A phenylalanine on one of its strands, neighbored by acidic side chains and an exposed strand edge, marks this site on RuvC, the bacterial enzyme that cuts Holliday junctions. The starting minibinder, 68 residues long, lays its third strand along that edge. All structures and binding effects here, however plausible, are computed rather than measured.

Target sequence: MIILGIDPGTATTGFAVLEKEGKRVTILEYGVITTRAGVDFSDRLVQIGTDLSEIIDTYRPTICGMERLFFLRNVTNGIDVAQAKGVMIYILATRGIPLIEYTPLQVKAGIAGNGFAKKPQVQKALKMLLGLTEIPKPDDAADALAIAYLTSLKIK

Starting binder: DDEDIEILEVTEEIVPDPDDPSRRRTRITIRIRRRGIEGYMVLDAPHPDEAARALFARLLRRWRRLRQ

In silico complex, binder last:
């Protein structure tokens, strides 16, 4: 079973692809999708959609986890992220890929055992759970790994 | 297209076998860039998906050829 995790953003979107076989979870790929500031927003959405589609077409995940859009103080940035997330959800839906959304609290609780865990605690726990020798970078990719790992625990 | 994929780095490391902690195996990580995607592809155990395994093998062969 192949699981996709997504940490949505406009300039940087984290992604992670995990494989689950029985209780064993292994990493296939993780990283980021980036767009440049100064490119028209519609073109940035096309770039995000194209790159996400390539990842999906390469690995054909059967389920996706995503961080739920949280309350944002900067309305302009929040609207942009929501629009980018809409493109991602459309792509998942048209491919019949089920989506599970998580709050940051749910991710922290699921990975570190404590919903109030700080980012370094979550990252350290994630490193141990995935058998990595170093904490994954950048943070957006690590967040996507955490989301994908949590999603792997939700399926049988 | 494989030709649009830029290989940035290949690392090999010895890690514990997840099925038997007393055993070791080789993990190969390929850092690649393609369009706006920068990713770390990881070979940690036999990949069940044939297409992804074939892609990984092609990238690794290209890397070895370019180095020599």
């Amino acid at each position: 079973m192949i699981i996709l995790g997504i940490d949505p953003g406009t300039a940087t979107t984290g992604f992670a692809v995990l494989e689950k076989e029985g209780k064993r979870v292994t990493i296939l790929e993780y990283g980021v999708i980036t767009t440049r500031a100064g490119v028209d927003f519609s073109d940035r959405l096309v770039q995000i959609g194209t790159d996400l589609s390539e990842i999906i077409d390469t690995y054909r995940p059967t389920i996706c986890g995503m961080e739920r859009l949280f309350f944002l103080r900067n309305v302009t940035n929040g609207i942009d992220v929501a629009q980018a997330k809409g493109v991602m959800i459309y792509i998942l839906a048209t491919r019949g890929i089920p989506l599970i959304e998580y709050t940051p609290l749910q991710v922290k609780a699921g990975i570190a055992g404590n919903g109030f865990a700080k980012k370094p605690q979550v990252q350290k726990a994630l490193k141990m759970l995935l058998g990595l020798t170093e904490i994954p970078k950048p943070d957006d990719a690590a967040d996507a790994l955490a989301i994908a790992y949590l999603t792997s625990l939700k399926i049988k | 297209d494989d030709e649009d994929i830029e290989i940035l780095e290949v690392t090999e490391e010895i890690v514990p076998d997840p099925d038997d902690p007393s055993r070791r195996r080789t993990r190969i990580t390929i850092r690649i860039r393609r369009r706006g995607i920068e990713g770390y592809m990881v070979l940690d155990a036999p990949h069940p998906d044939e297409a992804a395994r074939a892609l990984f093998a092609r990238l690794l062969r290209r890397w070895r050829r370019l180095r020599q």

Mutations are always in the binder, and the starting design is the first lead.

## Design 1

What does I37Y/E38K do? In the third strand, I37 packs against target F15, D51, E54 and I55, while E38 pairs its backbone with target V32.

Result: Predicted affinity is far lower, with no reliable bound structure, so the starting design stays. Tyrosine may be too bulky for the isoleucine's place, though the charge reversal could also contribute.

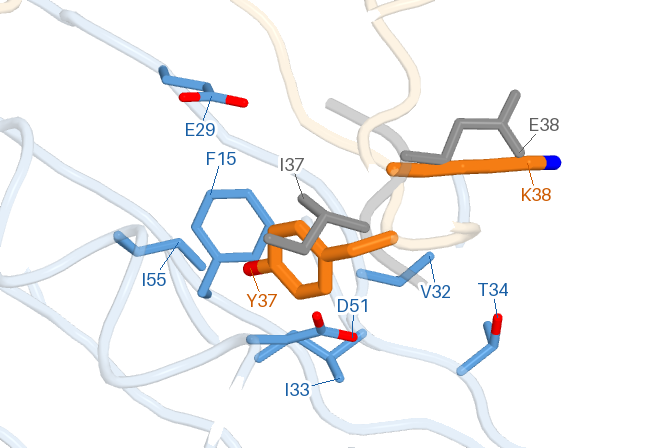
I37Y/E38K overlaid on the earlier pose near target F15, V32 and I55, with old side chains gray, new ones orange and target residues blue. Here and below, any dashes link polar atoms that lie close in one sampled model; the text follows the consensus of the predictions, so the two can differ.

## Design 2

How does G36N/Y40F fare? The backbone of loop residue G36 hydrogen-bonds to target T34 and D51. Y40 pairs its backbone with target Y30 and packs against it.

Result: This design is expected to be a stronger binder and becomes the current lead. N36 retains backbone bonds to both partners, and F40 keeps the tyrosine's contacts, suggesting the hydroxyl is dispensable. Binder R34 loses its salt bridge to target E54. The contacts do not explain the gain.

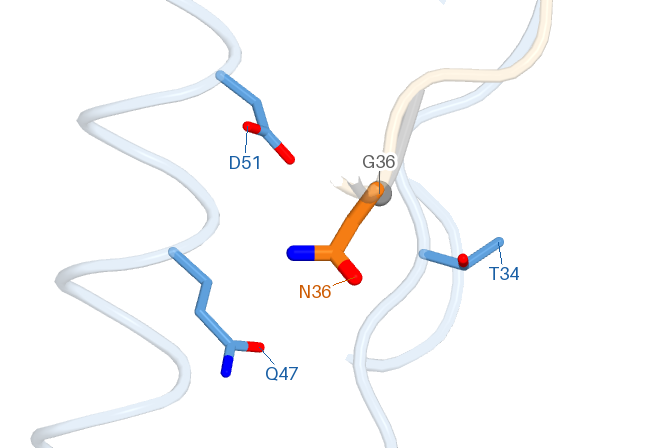
G36N beside target T34, Q47 and D51.

## Design 3

What follows from G39S/A45G? Strand residue G39 only grazes target F15, E29, Y30 and G31, and loop residue A45 brushes target R24 and T26.

Result: Predicted affinity is higher, and both mutations are carried forward. S39 packs against target F15 and E29 and hydrogen-bonds to E29, while G45 makes no lasting contact. Binder R34 also regains its salt bridge to target E54. Serine plausibly fills a small gap, although its effect is not isolated.

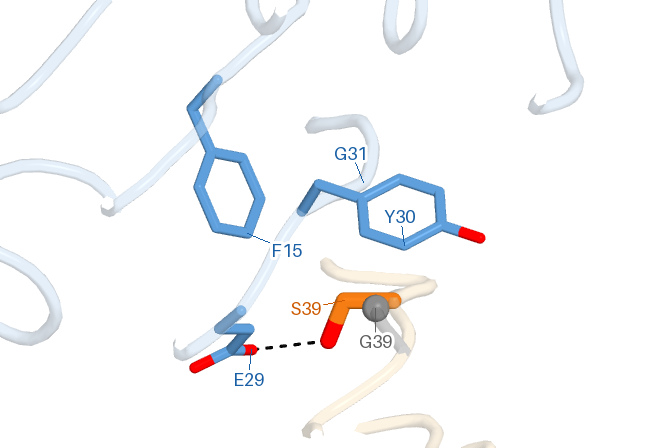
G39S among target F15, E29, Y30 and G31.

## Design 4

What happens with R35I/D49S? Both positions lie in loops: R35 forms salt bridges with target D51 and E54, and D49 lightly touches target I2, E19 and T58.

Result: The pair is expected to reduce affinity sharply and is dropped. I35 merely packs against target D51, and S49 remains peripheral. Losing the positive charge beside two carboxylates is the likely cost.

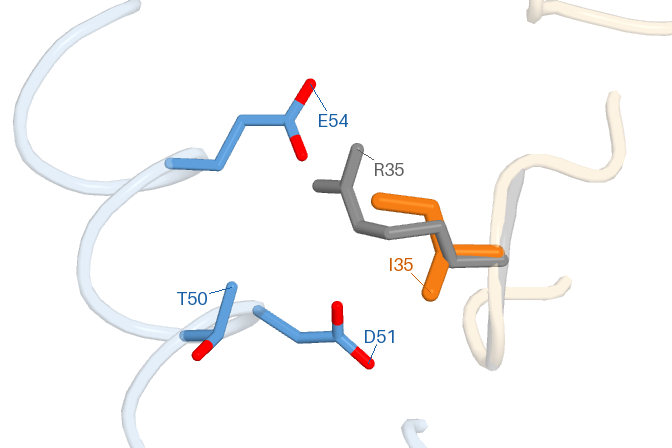
R35I facing target T50, D51 and E54.

## Design 5

How does S39K/F40L compare? S39 packs against target F15 and hydrogen-bonds to E29, while its strand neighbor F40 lies against target Y30.

Result: The variant is predicted to bind more weakly, so the lead stands. K39 gains a salt bridge to target E29 and L40 keeps the Y30 contacts, but binder I37 leaves target I55 and binder M41 leaves E29. The longer lysine may disturb neighboring packing.

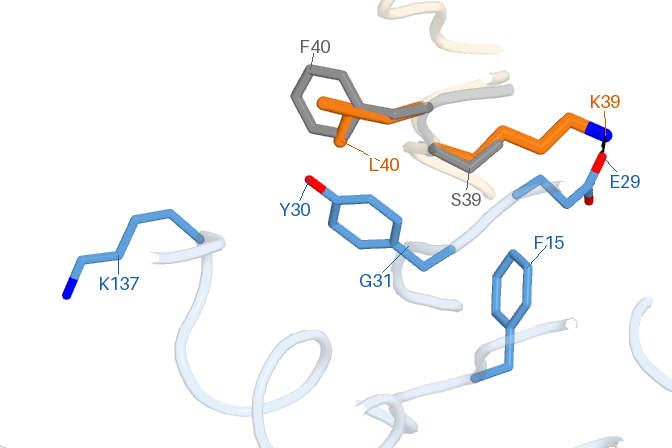
S39K/F40L near target F15, E29 and Y30.

## Design 6

What is the effect of R27H/E38M? R27, in the second strand, hydrogen-bonds to the backbone of target G131. E38 pairs with target V32.

Result: Predicted affinity is essentially unchanged, and the lead is kept. H27 has no stable partner, and binder E13 loses its bond to target T133, so these contacts appear to contribute little. M38 preserves the backbone pairing, which needs no particular side chain.

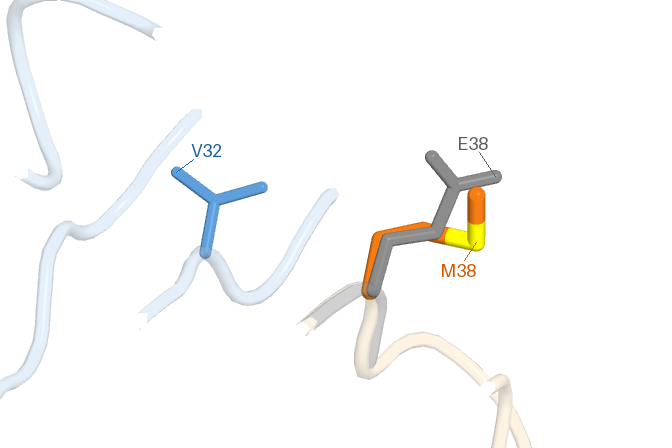
E38M next to target V32.

## Design 7

Where does R35Y/D49R lead? R35 bridges the target's acidic D51 and E54, whereas D49 has only glancing contacts.

Result: This design is expected to be a weaker binder and is set aside. Y35 packs against target E54 without either salt bridge. R49 packs against target I2 and hydrogen-bonds to the backbone of Y59, apparently too little to compensate.

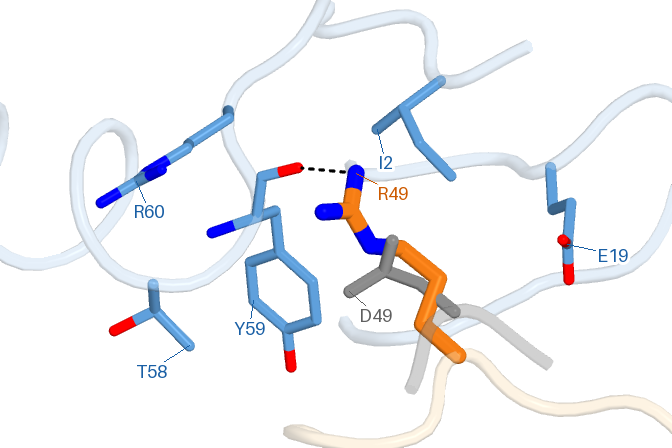
D49R near target I2, E19, T58 and Y59.

## Design 8

What comes of E13D/R25H? E13, in the first strand, hydrogen-bonds to target T133. R25, in the second, sits near the like-charged target R24.

Result: Predicted affinity stays about level, and neither mutation is adopted. Neither new residue holds a target contact. The lost bond and the relieved repulsion may both be minor, or they may cancel.

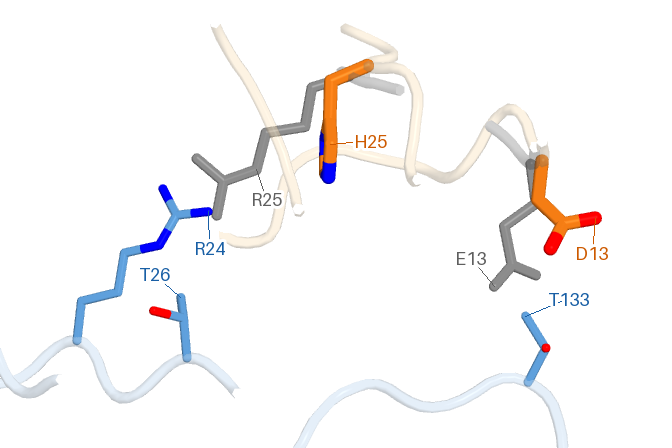
E13D/R25H with target R24, T26 and T133.

## Design 9

What does E38N/F40R do? E38 and F40 pair their backbones with target V32 and Y30, respectively, and F40 also packs against Y30.

Result: These mutations are expected to enhance affinity, and the design becomes the current lead. Both pairings persist, and R40 still packs against target Y30, so a ring seems unnecessary here. No new contact explains the gain, though a more positive binder may suit this acidic surface.

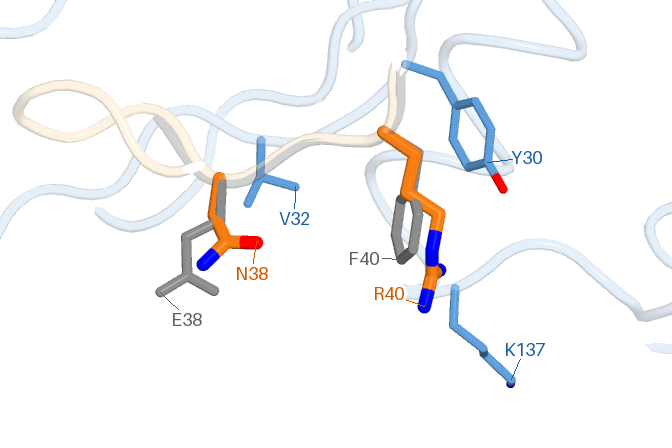
E38N/F40R with target Y30, V32 and K137.

## Design 10

How does D49E/A52I fare? In the current lead, D49 packs against target I2 and makes a backbone hydrogen bond to E19. A52, in the helix, rests on target Y59.

Result: Predicted affinity is much lower, and the pair is discarded. Both positions lose steady contact with the target. Bulkier isoleucine may push this end of the binder away, although E49 could share responsibility.

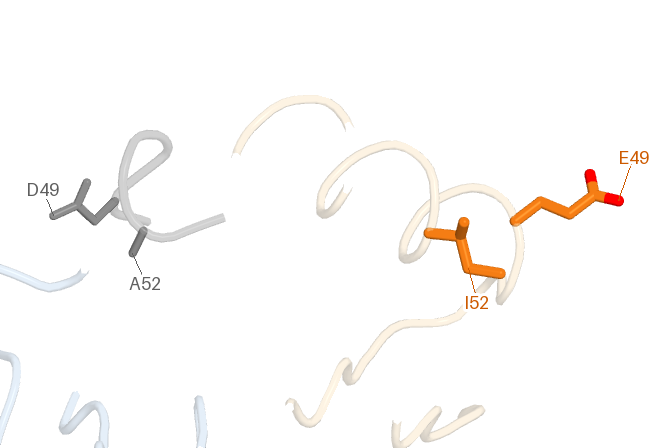
D49E/A52I, with the old binder overlaid on the new pose and no target residue close enough to draw.

## Design 11

What happens with V15Y/S39K? Binder V15, in the first strand, just reaches target T133. S39 sits against target F15 and hydrogen-bonds to E29.

Result: The design is predicted to bind far more weakly, leaving the lead in place. Y15 finds no lasting partner. K39 again forms a salt bridge with target E29, but binder N36 and H47 lose hydrogen bonds to target D51 and E19. Both lysine designs suggest limited room at position 39, though neither tests it alone.

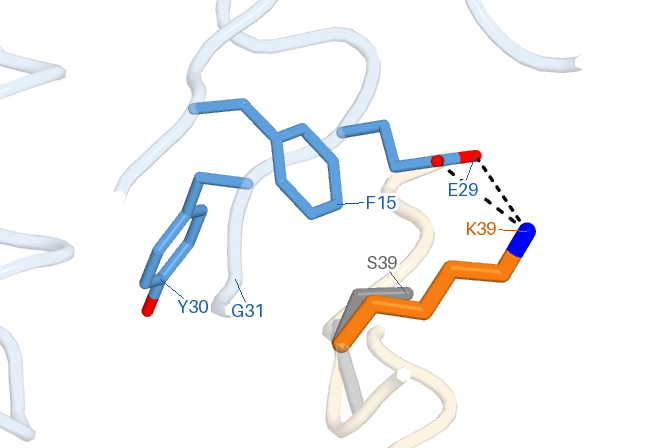
S39K among target F15, E29, Y30 and G31.

## Design 12

How does R35K/N38S compare? R35 now packs against target T50 as well as bridging D51 and E54. N38 pairs with target V32.

Result: Predicted affinity is lower, so the lead is retained. S38 keeps the pairing, but K35 holds only the bridge to target E54. Charge alone seems insufficient: arginine's broad guanidinium group can span two carboxylates more readily than lysine's amine.

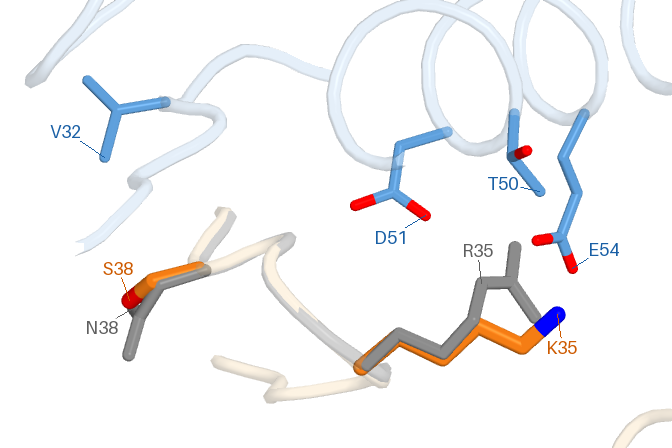
R35K/N38S beside target V32, T50, D51 and E54.

## Design 13

What follows from I37Q/D44N? I37 nestles against target F15, D51 and I55, while loop residue D44 skims target R24 and T26.

Result: A much weaker binder is expected, and its placement is uncertain, so it is dropped. Because D44 contributes little contact, the likelier cause is a polar amide against the hydrophobic F15 and I55.

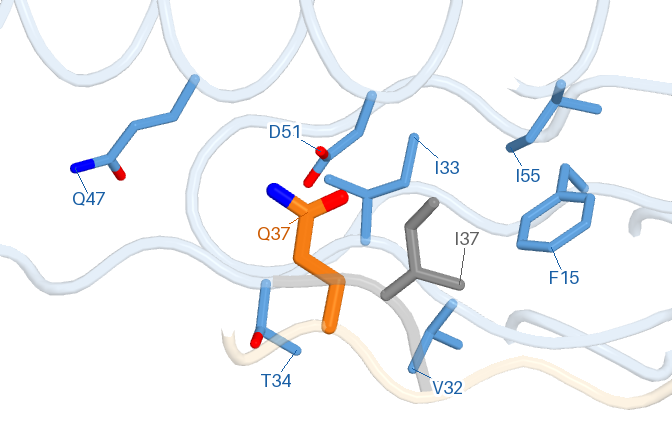
I37Q overlaid on the earlier pose near target F15, D51 and I55.

## Design 14

What is the effect of R27A/R35Y? R27 bonds to the backbone of target G131, and R35 engages target T50, D51 and E54.

Result: Predicted affinity falls steeply, no dependable complex emerges, and the lead stands. Losing the R35 salt bridges probably matters. However, design 7 stayed docked with Y35, so R27A or other differences between the designs may add to the loss.

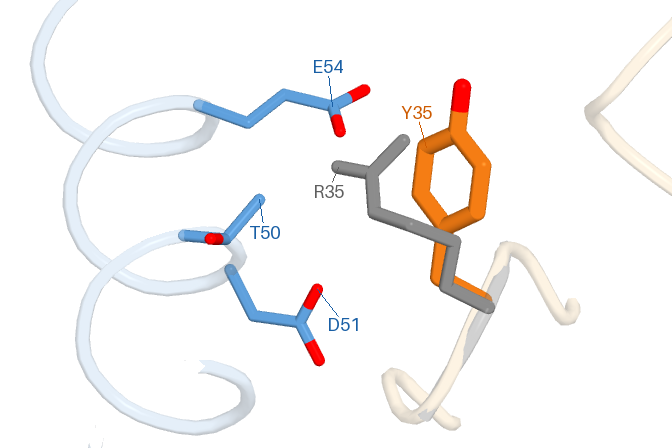
R35Y facing target T50, D51 and E54.

## Design 15

What comes of I37K/N38W? I37 packs against target F15, D51 and I55, and N38 continues the strand pairing at target V32.

Result: The pair is expected to reduce affinity greatly and is not kept. The binder has no well-defined position. Lysine could in principle pair with target D51, but it probably fits the hydrophobic patch poorly, and tryptophan's bulk may also interfere.

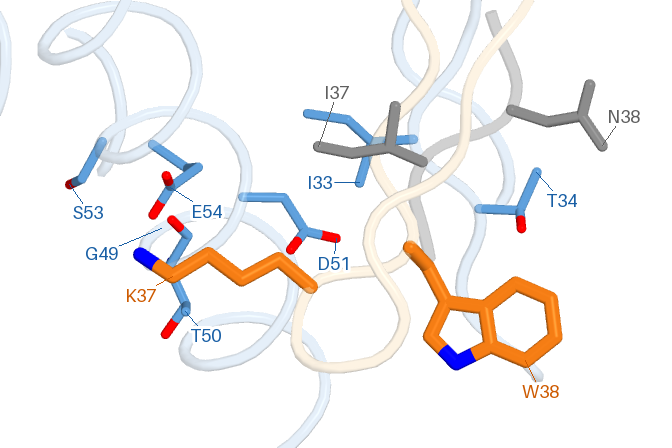
I37K/N38W overlaid on the earlier pose near target I33, T34, D51 and E54.

## Design 16

How does I37T/V42S fare? I37 covers target F15 and I55. Farther along the strand, V42 packs against target I27 and pairs its backbone with L28.

Result: This variant is predicted to bind much more weakly, without a trustworthy binding mode, and is discarded. Smaller, polar side chains probably weaken hydrophobic packing at both ends of the strand.

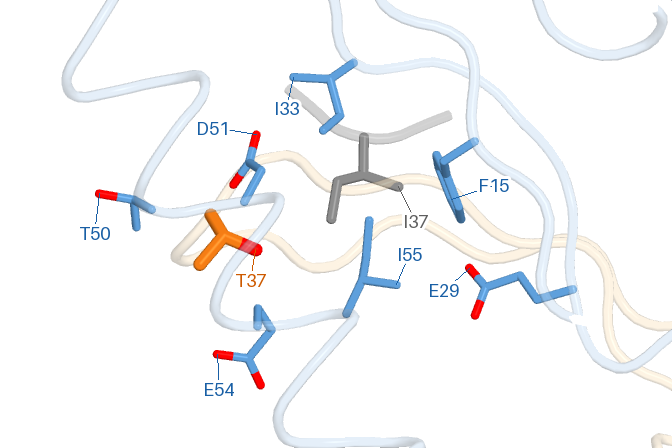
I37T overlaid on the earlier pose near target F15, I33 and I55.

## Design 17

What does R25F/R34Y do? Both lie in the second strand: R25 is near target R24, and R34 packs against target E54 and forms a salt bridge with it.

Result: Predicted affinity is far lower and the docking is unresolved, so the lead remains. Design 2 tolerated losing this salt bridge, and design 8 tolerated replacing R25. The aromatic rings themselves may therefore be at fault, but the contacts cannot settle it.

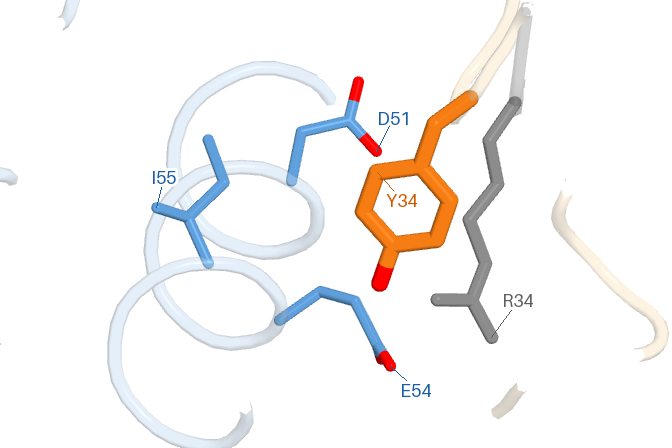
R34Y overlaid on the earlier pose near target D51, E54 and I55.

## What the target wants

Design 9 is the best overall, carrying G36N/E38N/G39S/Y40R/A45G relative to the start. Its predicted affinity is far higher, and its interface is modelled with confidence.

Final binder: DDEDIEILEVTEEIVPDPDDPSRRRTRITIRIRRRNINSRMVLDGPHPDEAARALFARLLRRWRRLRQ

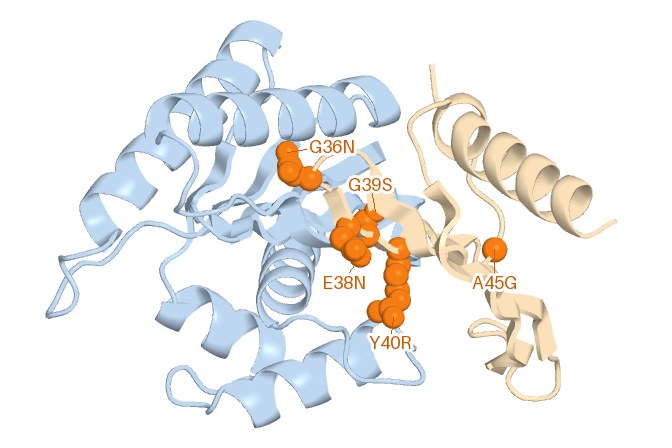
The final complex, with the target pale blue, the binder pale orange and side chains that differ from the start as orange spheres.

The predictions favor a binder strand paired with target L28, Y30, V32 and T34. Along it, they favor isoleucine at binder position 37 against target F15 and I55, a small hydrogen-bonding residue at 39 beside target E29, and a hydrophobic one at 42 against target I27. Arginine at 35 best matches target D51 and E54. Positions 38 and 40 accept several side chains, with asparagine and arginine the preferred pair, while the bonds from binder E13 and R27 look less important.

Since mutations always come in pairs, individual preferences remain inferences. The predictions argue against polar or aromatic replacements for I37, any tested substitute for R35, lysine at 39, and enlarging positions 49 and 52 together, even where a change offers a new salt bridge.